Designing a minibinder against a bacterial gamma-butyrobetaine dioxygenase

This site on a bacterial gamma-butyrobetaine dioxygenase poses a problem of mixed chemistry. Its strands and loops place greasy side chains beside histidine, charged groups and exposed backbone. A helical binder has to cover the first kind without burying the others away from water and hydrogen-bond partners. All structures and binding effects described here are computed, and none has been measured.

Target sequence: MITPSGTESPVRPSAIKKIGAAEIQILWSDGHLSTYRASYLRRHCRCALCVDELTGRPRLVPETIPEDLTILSVELVGQYALHFQWSDGHSTGIYPFAQLRALCPCEHCANALREDRSKGPRDAAARE

Starting binder, 90 residues: SRLRRRIIRLRDRLRRRLRNASEEEIRRIFRYGRREIERIVEEALSSPEARIIIREQILIFIDEIFEMLGSSPPVIRFAETLFMFARRLQ

This is the structural model for those sequences.
């Protein structure tokens, strides 16, 4: 049956693996492979300690997140999210799979967002 | 147990209220749910059996919330609060 009920099932992980101490890799059900640095995910934390819920202002200062941050543990939150313990002691955020899929940093996903940008010599630096 | 019945009834009530709620109603329902679940959690802390039972109910509710409402930022924030309550019970 190819006619879904109005939406396709959301992508789900087929596999989740830590790669060393500082990266996590997720193979998605659509075949896409995402690799995330711990520092990258940490900078995108949207928990109450990192974002003021009432104002929307960030509380997290991304420059304080070390590039060598590590993942102390990862666990499933039910069927729809991951929780991380970070080496800086932070552990209050969860990351739904939809958010993780949207955050994929690979060149294909990043290019889809920047396709119509100018071709200046700073494009590579802006793609971080 | 008395705490188990309380959280199941609360979960059912919250789910019914959320089912066609506007964004503003969702925020109010979440604020109420946070307070009520926190009270149940505080009471459960003194009983090892209650800790296990209440933690399980919270994790089930997190799944139900994501299934019903998706993963917009207010939903994620509520699920985070509930998960932190569940971790207090470990």
């Amino acid at each position: 049956m190819i006619t879904p009920s109005g939406t396709e099932s959301p992508v789900r992980p087929s596999a989740i693996k830590k790669i060393g101490a500082a990266e996590i890799q997720i193979l998605w059900s659509d075949g896409h492979l995402s690799t995330y640095r711990a520092s990258y995910l940490r900078r995108h934390c949207r928990c109450a300690l990192c974002v003021d819920e009432l104002t929307g202002r960030p509380r997290l200062v991304p420059e304080t997140i070390p590039e060598d941050l590590t993942i102390l543990s990862v666990e499933l939150v039910g069927q729809y999210a991951l929780h991380f313990q970070w080496s800086d002691g932070h552990s209050t955020g969860i990351y739904p799979f939809a958010q993780l899929r949207a955050l994929c940093p690979c060149e294909h996903c990043a290019n889809a967002l920047r396709e119509d940008r100018s071709k200046g010599p700073r494009d590579a630096a802006a793609r971080e | 147990s008395r705490l188990r019945r309380r959280i199941i009834r609360l979960r059912d009530r919250l789910r019914r209220r959320l089912r066609n709620a506007s964004e503003e109603e969702i925020r109010r329902i979440f604020r109420y749910g946070r307070r009520e679940i926190e009270r149940i959690v505080e009471e459960a802390l003194s009983s090892p059996e209650a800790r296990i039972i209440i933690r399980e109910q919270i994790l089930i509710f997190i799944d139900e919330i994501f299934e019903m409402l998706g993963s917009s930022p207010p939903v994620i924030r509520f699920a985070e609060t509930l998960f932190m309550f569940a971790r207090r019970l470990q």

The binder faces the site with its third and fourth helices and the loop between them. Each trial edits the parent sequence, meaning the best design so far, and is compared with it. Edited positions always belong to the binder.

Trial 1. The edits are L to Y at position 59, P to L at 73, I to L at 76 and F to H at 83. Binder L59 and P73 lack steady contacts, I76 rests on target P96, and F83 covers target E75, V77, H83 and I94. For predicted binding, the set is beneficial and carries forward. Y59 now reaches target V77, L73 meets target E53, and L76 adds target R46 and I94, while the new histidine keeps all but E75. Broader coverage may explain the gain, though no single edit can be credited.

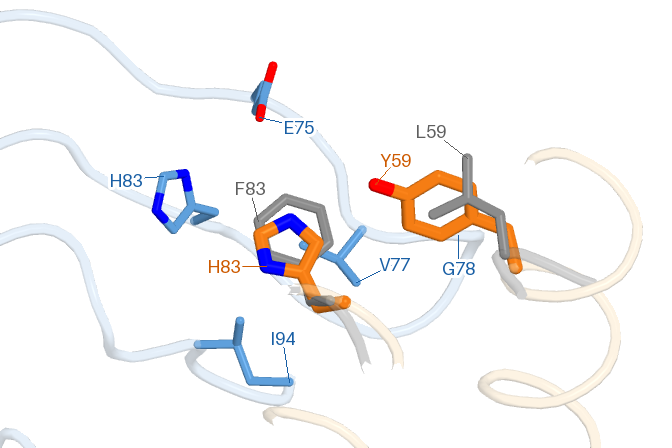
F to H at 83 and L to Y at 59 near target E75, V77, H83 and I94, with old side chains gray, new ones orange and target residues blue. Throughout, dashed lines are the polar contacts of just the one model drawn; the text counts only contacts that most of the models share.

Trial 2. The edits are F to W at position 66, S to M at 71, L to F at 76 and R to K at 77. The first three residues share target P96, and R77 hydrogen-bonds to the backbone of target R46 and V51. The modelled interface binds far worse, with no reliable placement of the binder. Three enlargements around one proline may crowd it.

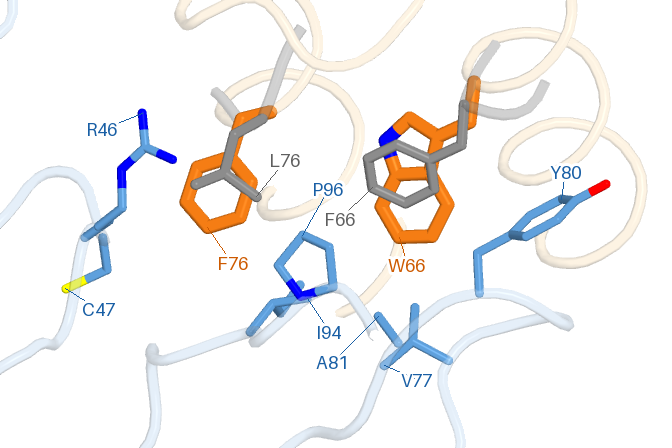
F to W at 66 and L to F at 76 near target Y80, I94 and P96.

Trial 3. The edits are L to M at position 73, R to L at 77, E to I at 80 and H to I at 83. Binder L73 and R77 touch target E53, while E80 and H83 flank target I94. The prediction is much poorer binding, without a credible docked structure. Leucine cannot replace arginine's side-chain hydrogen bonds, which is one possible cause.

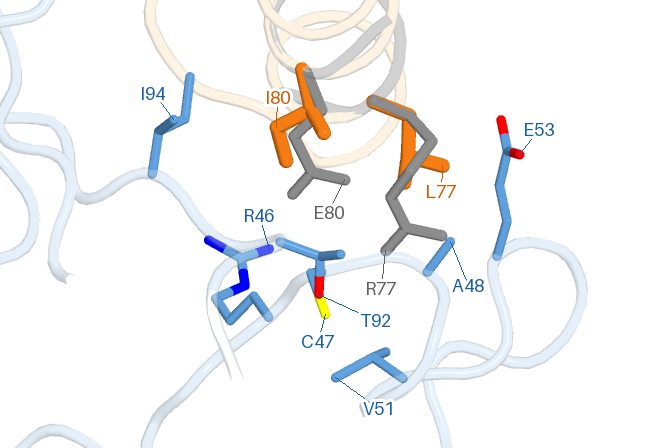
E to I at 80 and R to L at 77, laid onto the parent's pose near target C47, E53 and I94.

Trial 4. The edit is F to M at position 66, where the ring lies against target Y80 and P96. In this binder, it impairs predicted binding. Methionine keeps Y80 but loses P96, and binder H83 leaves target I94. Thinner packing may cost more than new contacts with target C47 return.

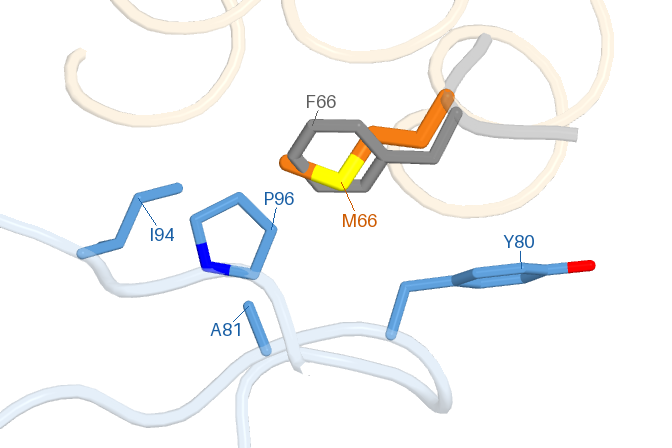
F to M at 66 near target Y80 and P96.

Trial 5. The edit is E to A at position 80, whose glutamate presses against target C47 and I94. Predicted affinity moves upward, and the edit carries forward. Alanine touches only I94. Some neighboring contacts lapse, but binder R27 forms a salt bridge with target E53, D63 adds a hydrogen bond to target Q79, and F66 reaches target A81. Removing a long, charged side chain from a nonpolar spot probably lets the surfaces settle together.

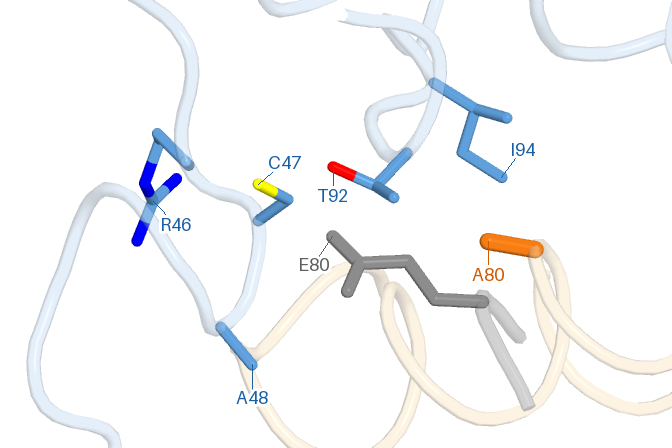
E to A at 80 near target C47 and I94.

Trial 6. The edits are D to F at position 63, F to I at 66, L to Q at 73 and A to N at 80. Binder D63 hydrogen-bonds to target Q79, F66 and A80 touch target I94, and L73 lies on target R46, V51 and E53. The computed outcome is a large loss, with no dependable binding arrangement. Phenylalanine cannot make aspartate's hydrogen bonds, though any of the edits may contribute.

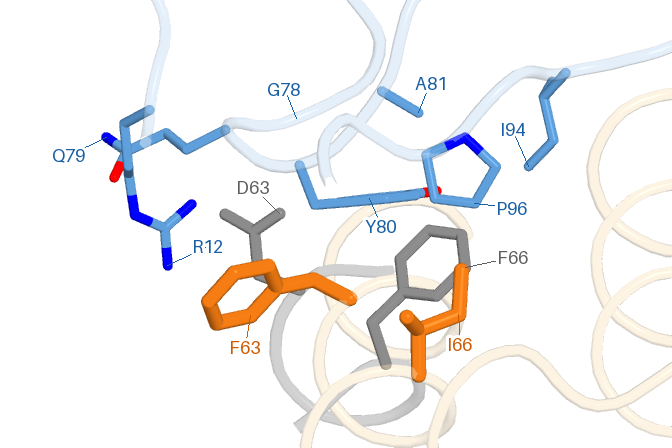
D to F at 63 and F to I at 66 near target Q79, Y80 and I94.

Trial 7. The edit is D to Q at position 63. The aspartate nestles against target G78, Q79 and Y80, bonding to both the backbone and side chain of Q79. As far as predicted binding goes, this is strongly detrimental. Glutamine keeps the backbone bond but loses the side-chain bond and the packing on G78 and Y80. This loop appears to suit aspartate's short reach, and perhaps its charge.

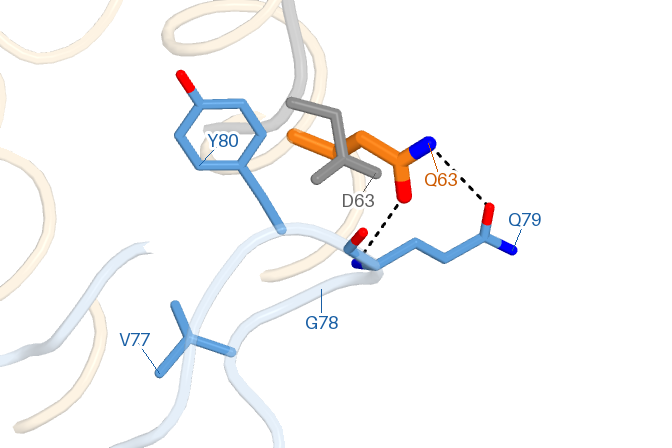
D to Q at 63 near target G78, Q79 and Y80.

Trial 8. The edits are L to D at position 73, P to H at 74, R to N at 77 and A to F at 79. The first three residues contact target E53, R77 through a salt bridge, and A79 grazes target I94. This variant is predicted to bind far worse and finds no convincing pose. Removing a positive charge and adding a negative one beside E53 plausibly hurts.

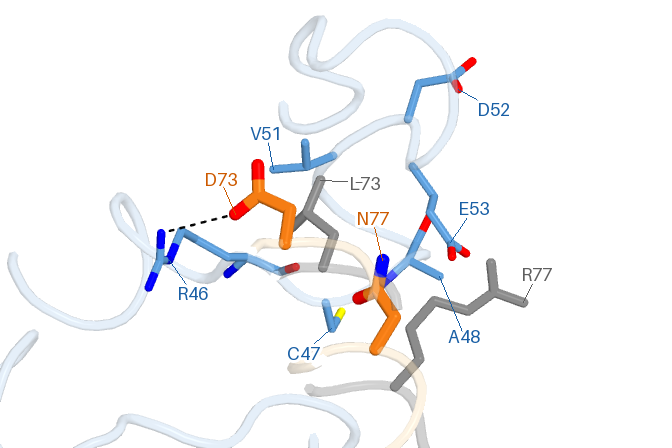
R to N at 77 and L to D at 73 near target R46, V51 and E53.

Trial 9. The edit is P to A at position 48, a third-helix residue with no lasting target contact. Predicted binding is essentially unaffected, and the parent sequence stays. Alanine also makes no contact, which likely explains the indifference.

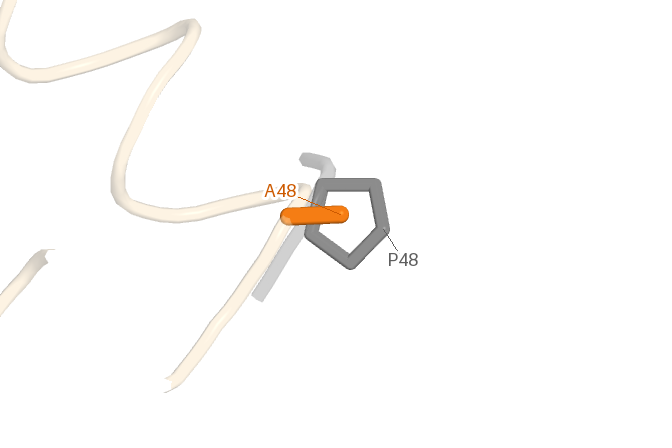
P to A at 48, with no target residue close enough to draw.

Trial 10. The edits are D to N at position 63, E to G at 67, A to D at 79 and H to M at 83. Binder D63 and E67 hydrogen-bond to target Q79 and Y80 respectively, A79 brushes target I94, and H83 bonds to target E75 and H83. Together, the edits severely impair modelled binding. The binder shifts, and although D79 bonds to target Y80, G67 loses contact, N63 loses the Q79 side-chain bond, and M83 only packs. Several polar anchors thus vanish at once, a likely cause.

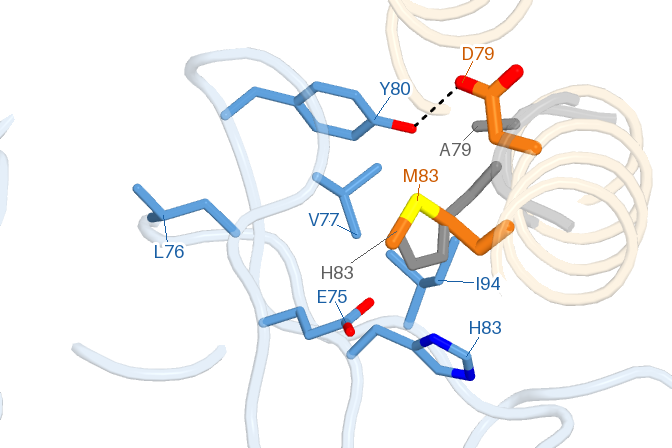
H to M at 83 and A to D at 79 near target E75, Y80 and H83.

Trial 11. The edit is A to Q at position 80, where alanine touches target I94. Expected affinity moves downward. Glutamine adds target C47, as glutamate did, while binder F66 loses target A81. Since glutamine is uncharged, length or polarity seems to be a liability here even without charge.

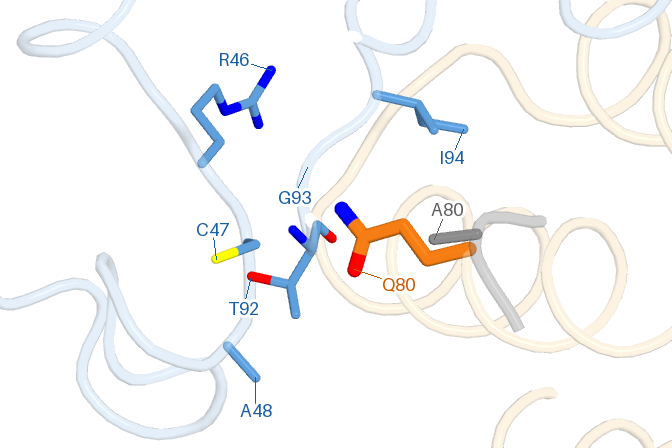
A to Q at 80 near target C47 and I94.

Trial 12. The edits are S to G at position 71, L to I at 76, A to E at 80 and H to F at 83. Binder S71 and L76 touch target P96, A80 meets target I94, and H83 bonds to target E75 and H83. Against the parent sequence, the prediction is a heavy loss. G71 loses contact, I76 loses target R46, and F83 packs without hydrogen bonds. E80 returns to target C47, and trial 5 suggests it bears some of the cost.

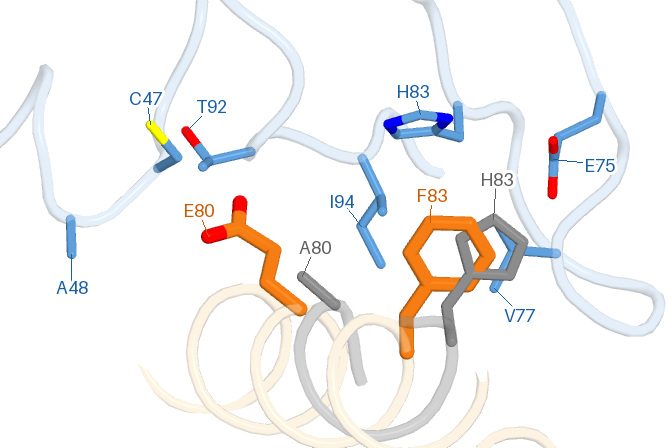
H to F at 83 and A to E at 80 near target C47, E75, H83 and I94.

Trial 13. The edits are I to L at position 7, Y to L at 59, L to R at 73 and A to E at 80. Binder I7 has no steady contact, Y59 covers target V77 and G78, L73 covers target R46, V51 and E53, and A80 touches target I94. In the model, the set is highly detrimental to binding. L59 barely reaches G78, and R73 trades its packing for target G56 and a backbone bond to E53. Lost coverage and the restored glutamate probably both matter.

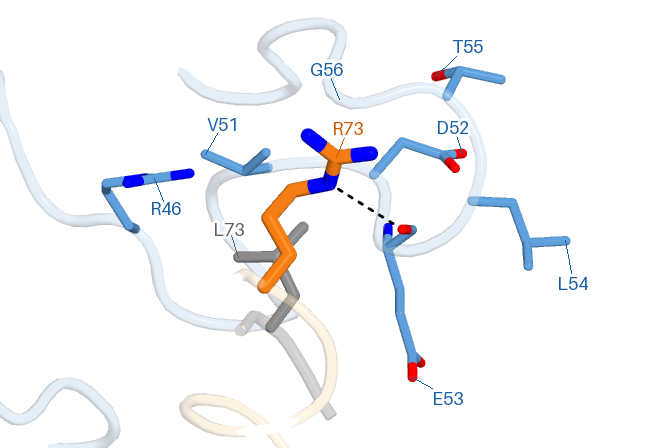
L to R at 73 near target R46, V51, E53 and G56.

Trial 14. The edit is P to K at position 74, where proline leans on target E53. The variant is predicted to bind about the same and is not kept. Lysine only skims E53 and forms no salt bridge, so its charge apparently adds little.

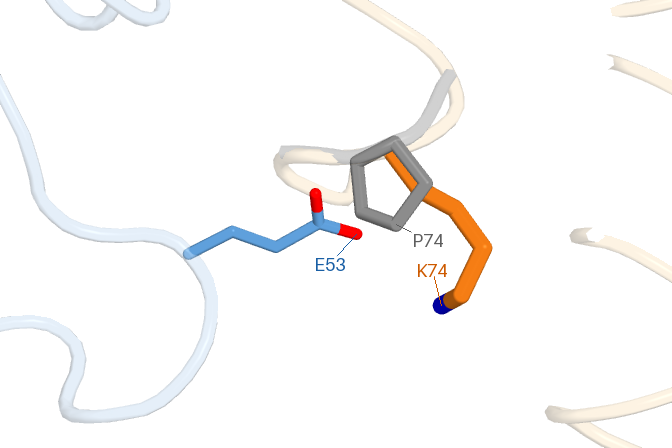
P to K at 74 beside target E53.

Trial 15. The edit is again F to M at position 66, whose ring now touches target Y80, A81 and I94. This time computed binding is roughly unchanged, and phenylalanine stays. Methionine contacts target Y80 and P96, while binder L76 picks up I94. The parent now has alanine at 80, which may let the neighbors compensate as they did not in trial 4.

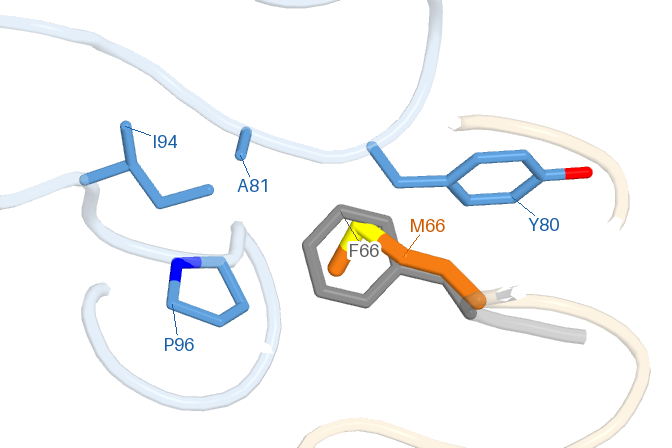
F to M at 66 near target Y80, A81, I94 and P96.

Trial 16. The edits are Y to F at position 59, D to E at 63, F to Y at 66 and L to K at 73. The old residues contact target V77, Q79, Y80 and E53 respectively. The combination badly impairs predicted binding and leaves the binder's placement uncertain. Lengthening residue 63 is a suspect, given trial 7, but is not isolated here.

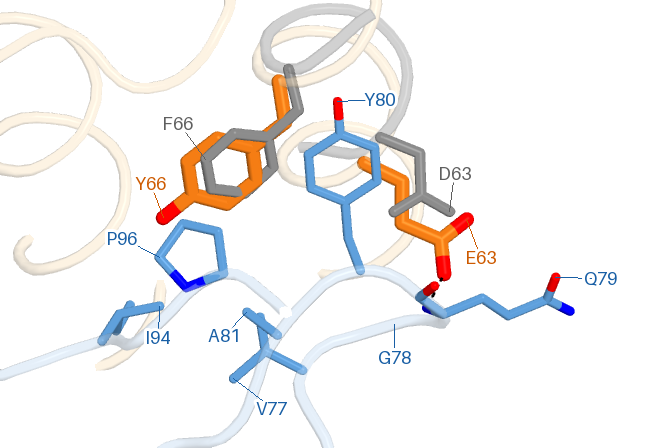
D to E at 63 and F to Y at 66 near target Q79, Y80 and I94.

Trial 17. The edits are D to Y at position 63, F to L at 66, M to L at 84 and R to H at 87. Binder D63 and F66 touch target Y80, M84 rests on target H83, and R87 forms a salt bridge with target E75. Predicted affinity drops sharply, and no trustworthy complex emerges. Replacing charged anchors on both helices may be responsible.

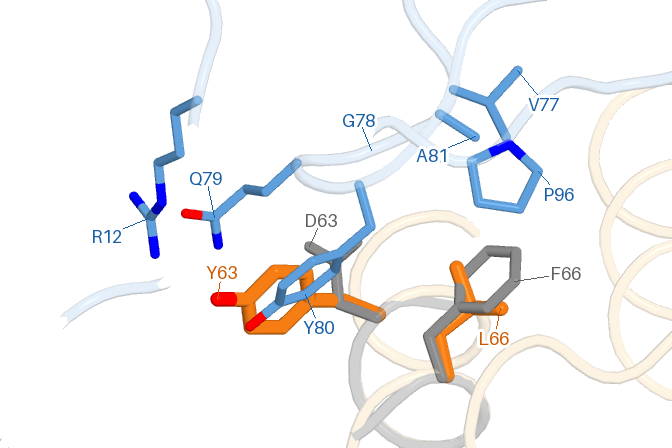
D to Y at 63 and F to L at 66, laid onto the parent's pose near target Q79 and Y80.

Trial 18. The edits are E to R at position 23, I to M at 26, I to R at 60 and S to Y at 71. Only S71 has a steady contact, with target P96. The predicted outcome is a gain, and all four carry forward. Y71 spans target P96 and A98, while the other three remain off the interface. A ring suits these small nonpolar residues, but indirect help from the other edits cannot be excluded.

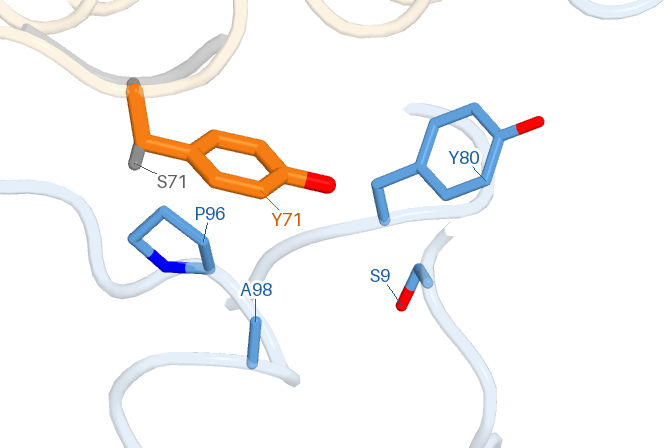
S to Y at 71 near target P96 and A98.

Trial 19. The edits are R to E at position 27, M to Q at 68, L to V at 73 and A to L at 79. Binder R27 grazes target E53 and L54, M68 has no steady contact, L73 lies on target R46 and E53, and A79 brushes target I94. For modelled binding, the set is very detrimental. E27 sits near the like-charged E53, V73 swaps R46 for target V51, and binder A80 and H83 lose contacts. Charge repulsion is a plausible contributor.

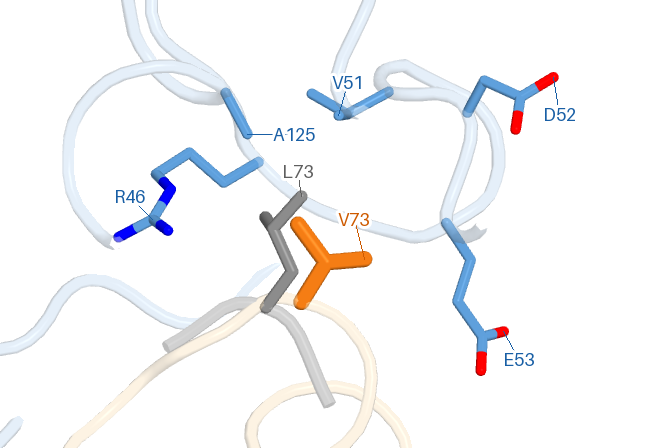
L to V at 73 near target R46, V51 and E53.

The best design comes from trial 18 and includes the edits of trials 1 and 5. It is predicted to bind far better than the start, with a confidently modelled interface.

Final binder: SRLRRRIIRLRDRLRRRLRNASREEMRRIFRYGRREIERIVEEALSSPEARIIIREQIYRFIDEIFEMLGYSLPVLRFAATLHMFARRLQ

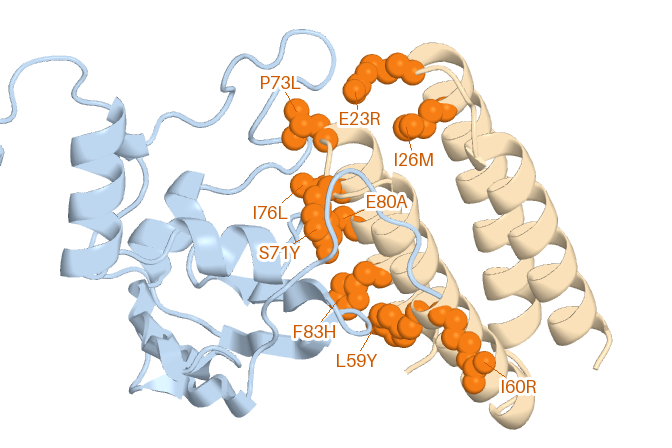
The final complex, with the target pale blue, the binder pale orange and side chains that differ from the start as orange spheres.

The predictions favor short side chains at two binder positions, each supported by single edits: aspartate at 63 against the target's G78 to Y80 loop, and alanine at 80 against target I94. Glutamine fares worse at both. At 66, phenylalanine against target Y80 is the safer choice, since tolerance of methionine depends on context.

The remaining preferences rest on contacts and grouped edits, so they are less certain. The models favor broad packing from binder Y59 on target V77, Y71 on target P96 and A98, L73 on target R46 and E53, and L76 on target P96. They also favor matched polar partners: binder E67 with target Y80, R77 with target E53 and nearby backbone, and H83 and R87 with target E75. The changes to avoid, on these predictions, are lengthening residues 63 or 80, placing acids near target E53, and giving up these hydrogen bonds and salt bridges for nonpolar bulk.